Mutational trials on a nanobody against replicative DNA helicase

The target was the replicative DNA helicase of Gammaproteobacteria.

Target sequence: MKAPLYTDILAICQEIANASNTDNDELRLASCKKLQVLCATNQDSPKDHPLQWEALADFTEDGEQAMDIYEVALATAEKLALPVFTASAYLAMALRQVEFEEKEQALIFANKANDVAQSIESEELKTEITELLSQLTQE

Starting nanobody, numbered sequentially along the chain: QVQLQESGGGLVQAGGSLRLSCAASGSPISYTDPTWYRQAPGKQREWVATMNKFGELAYASSVEGRFTLSRDNAKNTVYLQMNSLKPEDTAVYYCNLLRRTKLYWGQGTQVTVSS

The two are predicted to dock like this:
Amino acid sequence: MKAPLYTDILAICQEIANASNTDNDELRLASCKKLQVLCATNQDSPKDHPLQWEALADFTEDGEQAMDIYEVALATAEKLALPVFTASAYLAMALRQVEFEEKEQALIFANKANDVAQSIESEELKTEITELLSQLTQE
Amino acid sequence: QVQLQESGGGLVQAGGSLRLSCAASGSPISYTDPTWYRQAPGKQREWVATMNKFGELAYASSVEGRFTLSRDNAKNTVYLQMNSLKPEDTAVYYCNLLRRTKLYWGQGTQVTVSS
Repeated sequence: MKAPLYTDILAICQEIANASNTDNDELRLASCKKLQVLCATNQDSPKDHPLQWEALADFTEDGEQAMDIYEVALATAEKLALPVFTASAYLAMALRQVEFEEKEQALIFANKANDVAQSIESEELKTEITELLSQLTQE
Repeated sequence: QVQLQESGGGLVQAGGSLRLSCAASGSPISYTDPTWYRQAPGKQREWVATMNKFGELAYASSVEGRFTLSRDNAKNTVYLQMNSLKPEDTAVYYCNLLRRTKLYWGQGTQVTVSS
């Protein structure tokens, strides 16, 4: 279950987030490119893992591209039998659909996350999923 | 909203120990990757240690073997145990959490190691 590139991925993600906070578009775009390259060069290798694909998708602004990358995260999680990451990727997809004001799609993905979450032990991830479902089904 | 509060800093003689705490609210620590950084006056912020969401640990080479991360999920708190402290460890220590694309920082706690 280890993610061999985890520390590298986290460092790049923090760099992107800091660049966004300081309105440094040049650094933000360069850091996003580093993340994309790191994921692509390690795809289908022993260092591949759903975590880096989900991170890349989270930082991908174009919604259709982001969804395509989340599908890579899902495929990787299934290949490695990592259901916690399957649930995490579906939750991320639901949150992106909320961001795009696509409530029906968000609800579909949130329900998929919830279905997978029935078999995982992460109470914290389960709570986040059920909180999103509650928000999507009210008002 | 995610909020972080560091504590446990202070003045200690070289060779001594301190335990820093980073208490989180608004997000369980198990959804995030608690990370410690430090910043000495006039220097850039330097990565110290990270605990990922699976409990796996990574340390900067300058602190490996001397610093130990741990967490207490019931208190929603991560700890940095700092042993064999050196004057070079003097800095403000910050914790942060990355949740999705948002990065949250604490205000920092001062650690001063006298020779």

None of these binders was made or assayed, and all structures and binding effects are computed predictions.

1. The starting nanobody was the parent sequence for Y31D/E56P. Tyr31 in CDR1 lay against the target's Glu124, Leu125 and Glu128, and Glu56 in CDR2 against its Lys2. For binding to the target, the pair was predicted to be very harmful, and it was dropped. The variant could not be placed reliably on the helicase. An aspartate facing two glutamates may have been repelled, or proline may have distorted CDR2, but the trial could not separate these effects.

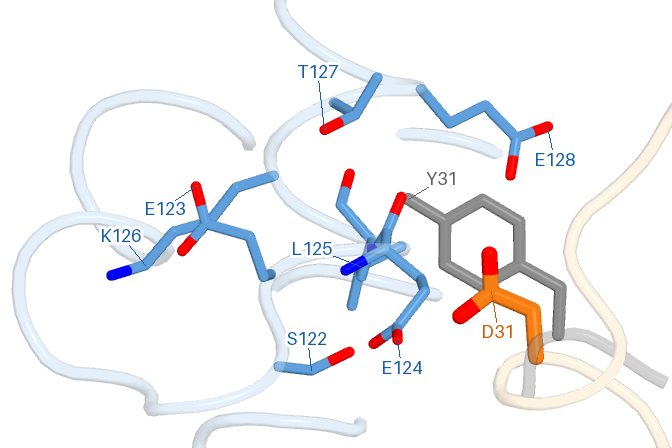
Y31D laid onto the parent's pose near target Glu124, Leu125 and Glu128, with the old side chain gray, the new one orange and target residues blue. Here and below, any dashes link polar atoms that lie close in one sampled model; a bond that most other predictions lack is treated as absent in the text.

2. R100N replaced a CDR3 arginine that formed a salt bridge with target Glu54 and leaned on target Leu95. Applied to the parent sequence, it was modelled as roughly binding-neutral and was not kept. Asn100 only grazed Leu95, but contacts appeared elsewhere, including a salt bridge from binder Lys53 to target Glu128 and a hydrogen bond from binder Tyr31 to target Glu131. These may have offset the lost ion pair.

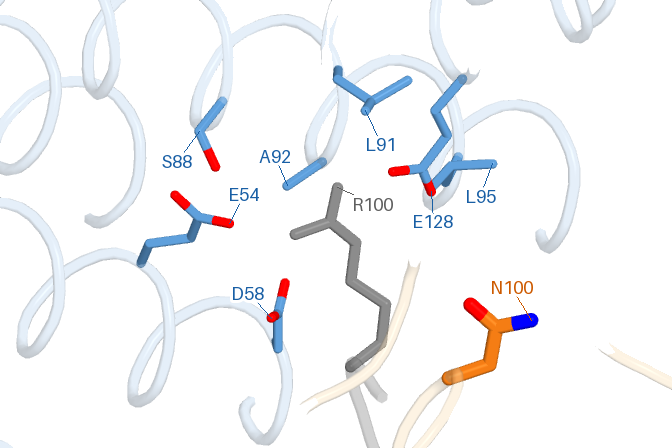
R100N with target Glu54, Asp58 and Leu95.

3. L103E put an acid in CDR3 where leucine had rested on the target's Gln14 and Asn18. The computed consequence for complex formation was a large loss, so leucine stayed. Glu103 lay against target Ala17 instead. Partly burying a carboxylate on this uncharged stretch of helix probably cost more than it returned.

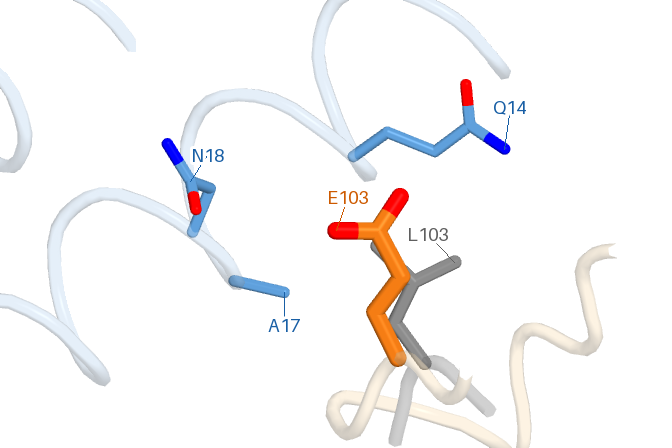
L103E beside target Gln14, Ala17 and Asn18.

4. T35R enlarged a CDR1 threonine that just brushed the target's Leu10 and Gln14. For binding, the mutation was predicted to be severely damaging, and it was discarded. No dependable model of the complex emerged. There was probably too little room so near the helix for a long, charged side chain.

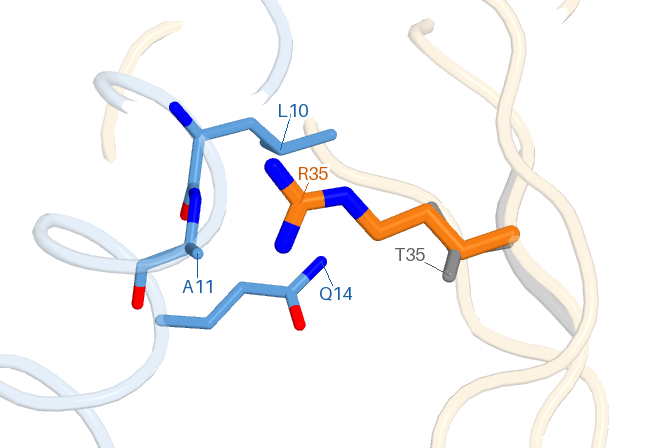
T35R superposed on the parent's pose, with target Leu10, Ala11 and Gln14.

5. K53W/R99V removed basic residues from CDR2 and CDR3, neither of which had a consistent partner on the target. Applied to the parent sequence, the pair was expected to disfavor binding and was not retained. Trp53 settled against target Tyr6, Val84 and Phe85, with a backbone hydrogen bond to Tyr6. Meanwhile the binder's Tyr31, Tyr37 and Thr50 lost their packing against target Glu128, Gln14 and Leu10, respectively. The new contacts may have come at the expense of the wider fit, though either mutation could have been responsible.

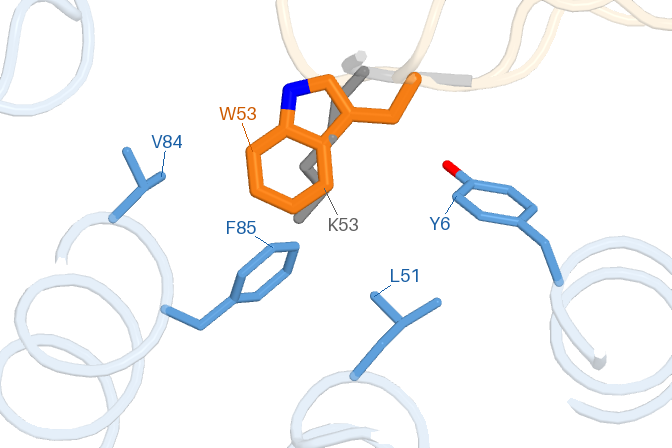
K53W among target Tyr6, Leu51, Val84 and Phe85.

6. T101G removed a CDR3 side chain that sat on the target's Asp58 and Phe59. The predicted result for complex formation was a heavy loss, and threonine was retained. The variant's placement on the target was uncertain. Glycine presumably both gave up that packing and loosened the loop.

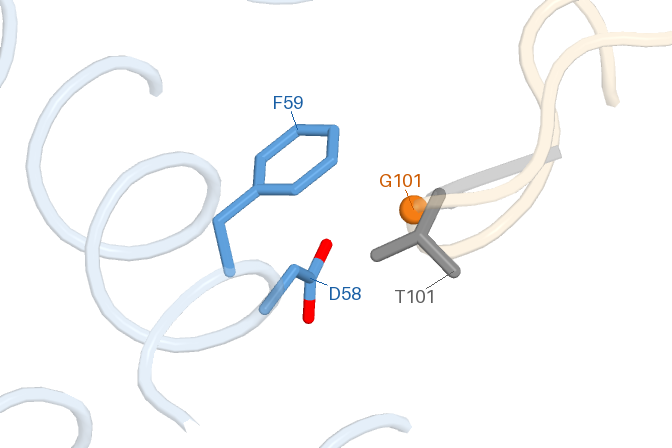
T101G with target Asp58 and Phe59.

7. L98G took away the CDR3 leucine that touched target Cys13. For modelled binding, this was highly detrimental, and the parent sequence stood. No convincing binding mode was found. The leucine's nonpolar bulk may have been needed to fill space against the helix or to support CDR3 itself.

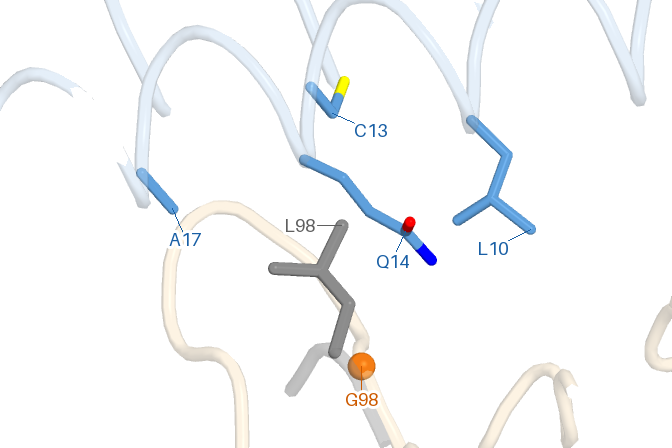
L98G overlaid on the parent's pose, near target Leu10, Cys13 and Gln14.

8. Y31I exchanged the CDR1 ring lying across target Glu124, Leu125 and Glu128 for a branched aliphatic group. In the parent sequence it was computed to be about neutral for binding, and it was not adopted. Of those three partners Ile31 kept only Glu124, and the binder's framework Tyr37 lost its packing against target Gln14. The ring's broader footprint apparently contributed little.

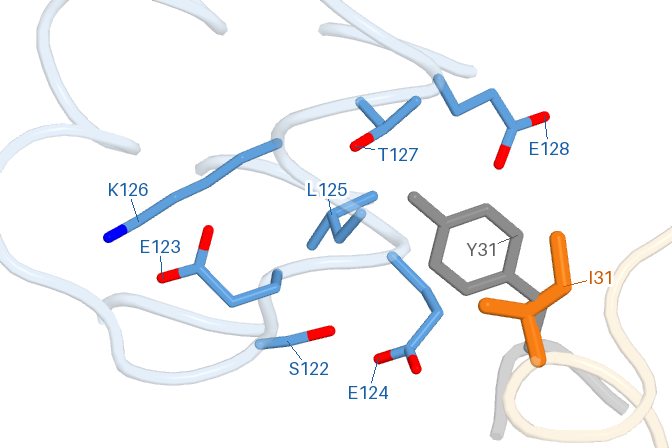
Y31I alongside target Glu124, Leu125 and Glu128.

9. E56G stripped off the CDR2 side chain that lay against target Lys2. The predicted consequence for complex formation was no real difference, leaving the parent sequence unchanged. Gly56 had no persistent contact with the target, which suggested that the glutamate had offered little net benefit.

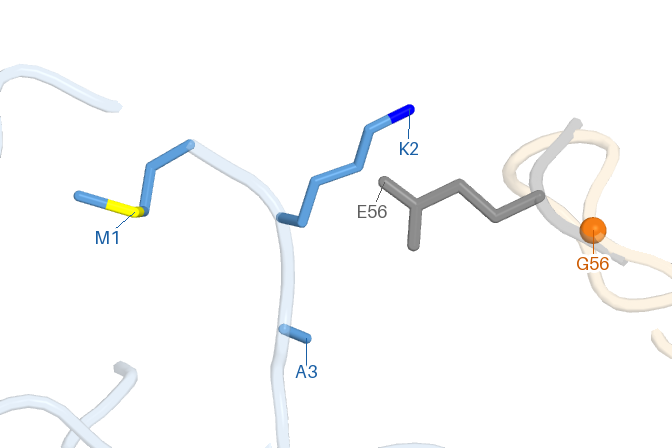
E56G near target Met1, Lys2 and Ala3.

10. Y31V placed a small branched residue where the CDR1 tyrosine met target Glu124, Leu125 and Glu128. For binding to the target, it was predicted to be essentially inconsequential, and tyrosine stayed. Val31 scarcely reached Glu124, and binder Tyr37 again lost its packing on target Gln14. Since both smaller hydrophobes were tolerated, the first trial's loss more likely came from the added negative charge or the proline than from removing the ring.

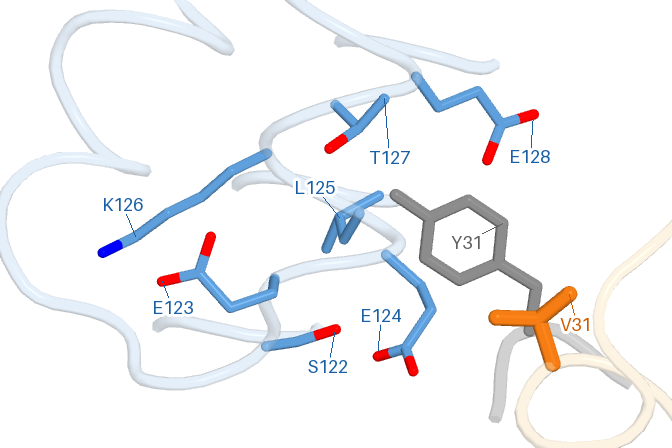
Y31V with the target segment from Ser122 to Glu128.

11. P28G changed a CDR1 proline that made no lasting contact with the helicase. Applied to the parent sequence, it was predicted to favor binding, and the variant became the new parent sequence. Gly28 had no regular partner either, and the only new proximity, between binder Arg100 and target Arg96, brought like charges together. The contacts did not explain the gain, although a freer backbone may have let CDR1 settle more comfortably.

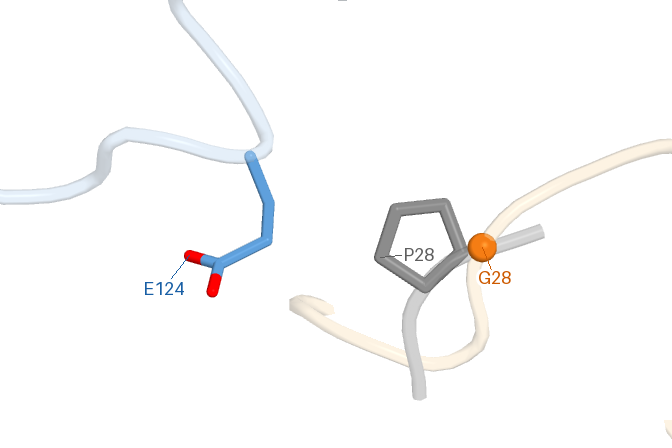
P28G shown with target Glu124.

12. L98E, made on the P28G background, put a carboxylate in place of the CDR3 leucine against target Cys13. Its computed effect on complex formation was a large loss, and it was rejected. The model gave no trustworthy arrangement of the two proteins. Together with the glycine result, this pointed to a need for hydrophobic bulk at position 98.

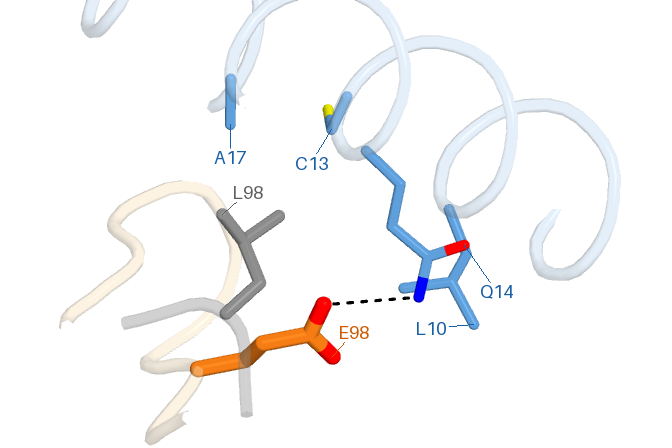
L98E with target Leu10, Cys13, Gln14 and Ala17.

13. L103F introduced an aromatic ring where the CDR3 leucine contacted target Gln14 and Asn18. For predicted binding, it was very harmful and was set aside. Phe103 lay on target Ala17 and Asn18, while the binder's Tyr31 and Phe54 picked up target Leu91 and Ser88, respectively. With both glutamate and phenylalanine faring poorly, the site seemed to need leucine's shape as well as its nonpolar character.

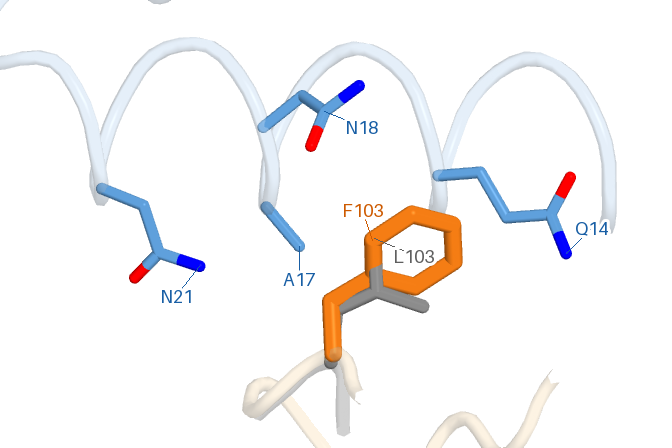
L103F beside target Gln14, Ala17, Asn18 and Asn21.

14. K53M neutralized the CDR2 lysine, which still lacked a steady partner on the target. Applied to the parent sequence, it was modelled as strongly disfavoring binding, so lysine remained. Met53 reached the target's Tyr6, Leu51 and Phe85, but among other shifts the hydrogen bond from binder Thr35 to target Gln14 disappeared. As with tryptophan, reaching this hydrophobic patch from position 53 may have disturbed the fit around Gln14.

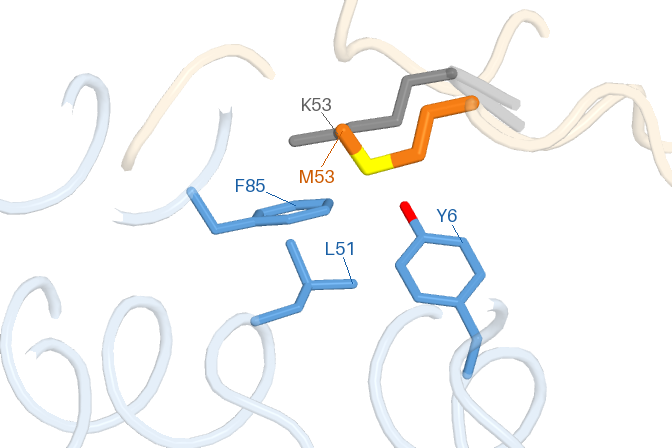
K53M with target Tyr6, Leu51 and Phe85.

15. E56M gave a flexible, nonpolar side chain to a CDR2 position that by now only skimmed target Lys2. The predicted consequence for complex formation was a large gain, and the mutation joined P28G in the parent sequence. Met56 nestled among target Ala3, Tyr6, Leu51 and Phe85, and both it and binder Asn52 made backbone hydrogen bonds to Tyr6. Binder Lys53 gained a salt bridge to target Glu54, while binder Asp33 let go of target Tyr6 and Leu10, and binder Leu98 of target Cys13. Because glycine here had been neutral, the benefit probably came from covering the hydrophobic patch more than from removing the acid.

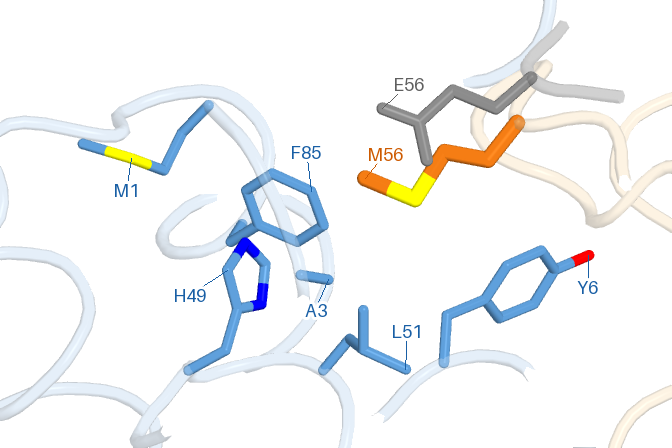
E56M with the earlier binder laid onto the new pose, near target Ala3, Tyr6, Leu51 and Phe85.

16. P34I/G55R altered a CDR1 proline and a CDR2 glycine, neither in consistent contact with the target. For binding, the pair was predicted to be beneficial, and both mutations were carried forward. Arg55 formed a salt bridge with target Glu124, whereas Ile34 found no stable partner. Binder Phe54 gained target Leu51 as binder Met56 withdrew from it and from target Phe85. The ion pair was a plausible source of the gain, but an effect of Ile34 on loop shape could not be excluded.

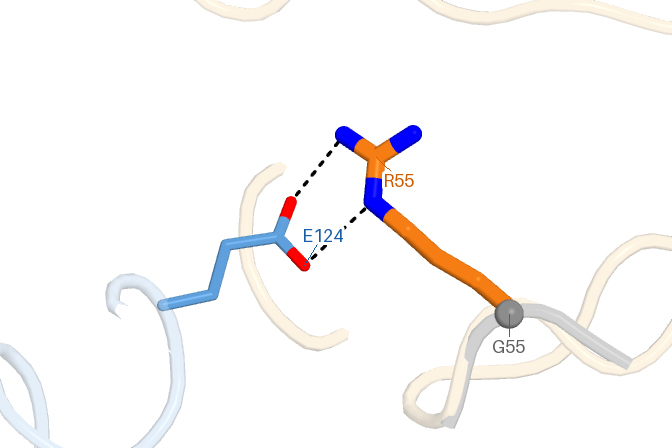
G55R with target Glu124.

The best design overall carried P28G/P34I/G55R/E56M. It was predicted to bind far better than the starting nanobody, and its interface was modelled with confidence.

Final sequence: QVQLQESGGGLVQAGGSLRLSCAASGSGISYTDITWYRQAPGKQREWVATMNKFRMLAYASSVEGRFTLSRDNAKNTVYLQMNSLKPEDTAVYYCNLLRRTKLYWGQGTQVTVSS

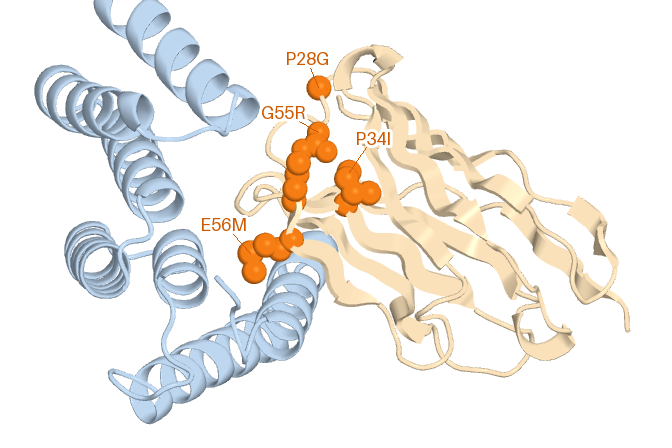
The whole final complex, with the target pale blue, the binder pale orange and the side chains that differ from the start as orange spheres.

Against this target, the predictions favor nonpolar side chains at binder positions 54 and 56, with phenylalanine covering target Leu51, Val84 and Phe85 and methionine on target Tyr6, supported by backbone hydrogen bonds. Around that patch they favor basic residues facing the target's acids: Lys53 with Glu54, Arg55 with Glu124, Arg99 with Glu128, and Arg100 with Asp58 and Glu99. The value of each bridge is uncertain, since Arg55 arrived with Ile34 and Arg100 was replaceable early on. Target Gln14 is met by hydrogen bonds from the binder's Thr35, Tyr37 and Asn96.

In CDR3 the predictions favor keeping Thr101 against target Asp58 and Phe59, Leu103 against target Ala17 and Asn18, and Leu98, even though its direct contact lapsed. In CDR1 they prefer glycine to proline at 28 and tolerate smaller hydrophobes at 31. They argue against acids at 98 or 103, glycine at 98 or 101, arginine at 35, phenylalanine at 103 and the Y31D/E56P pair. They also disfavor a hydrophobe at 53, even one that reaches the same target patch that methionine covered profitably from position 56.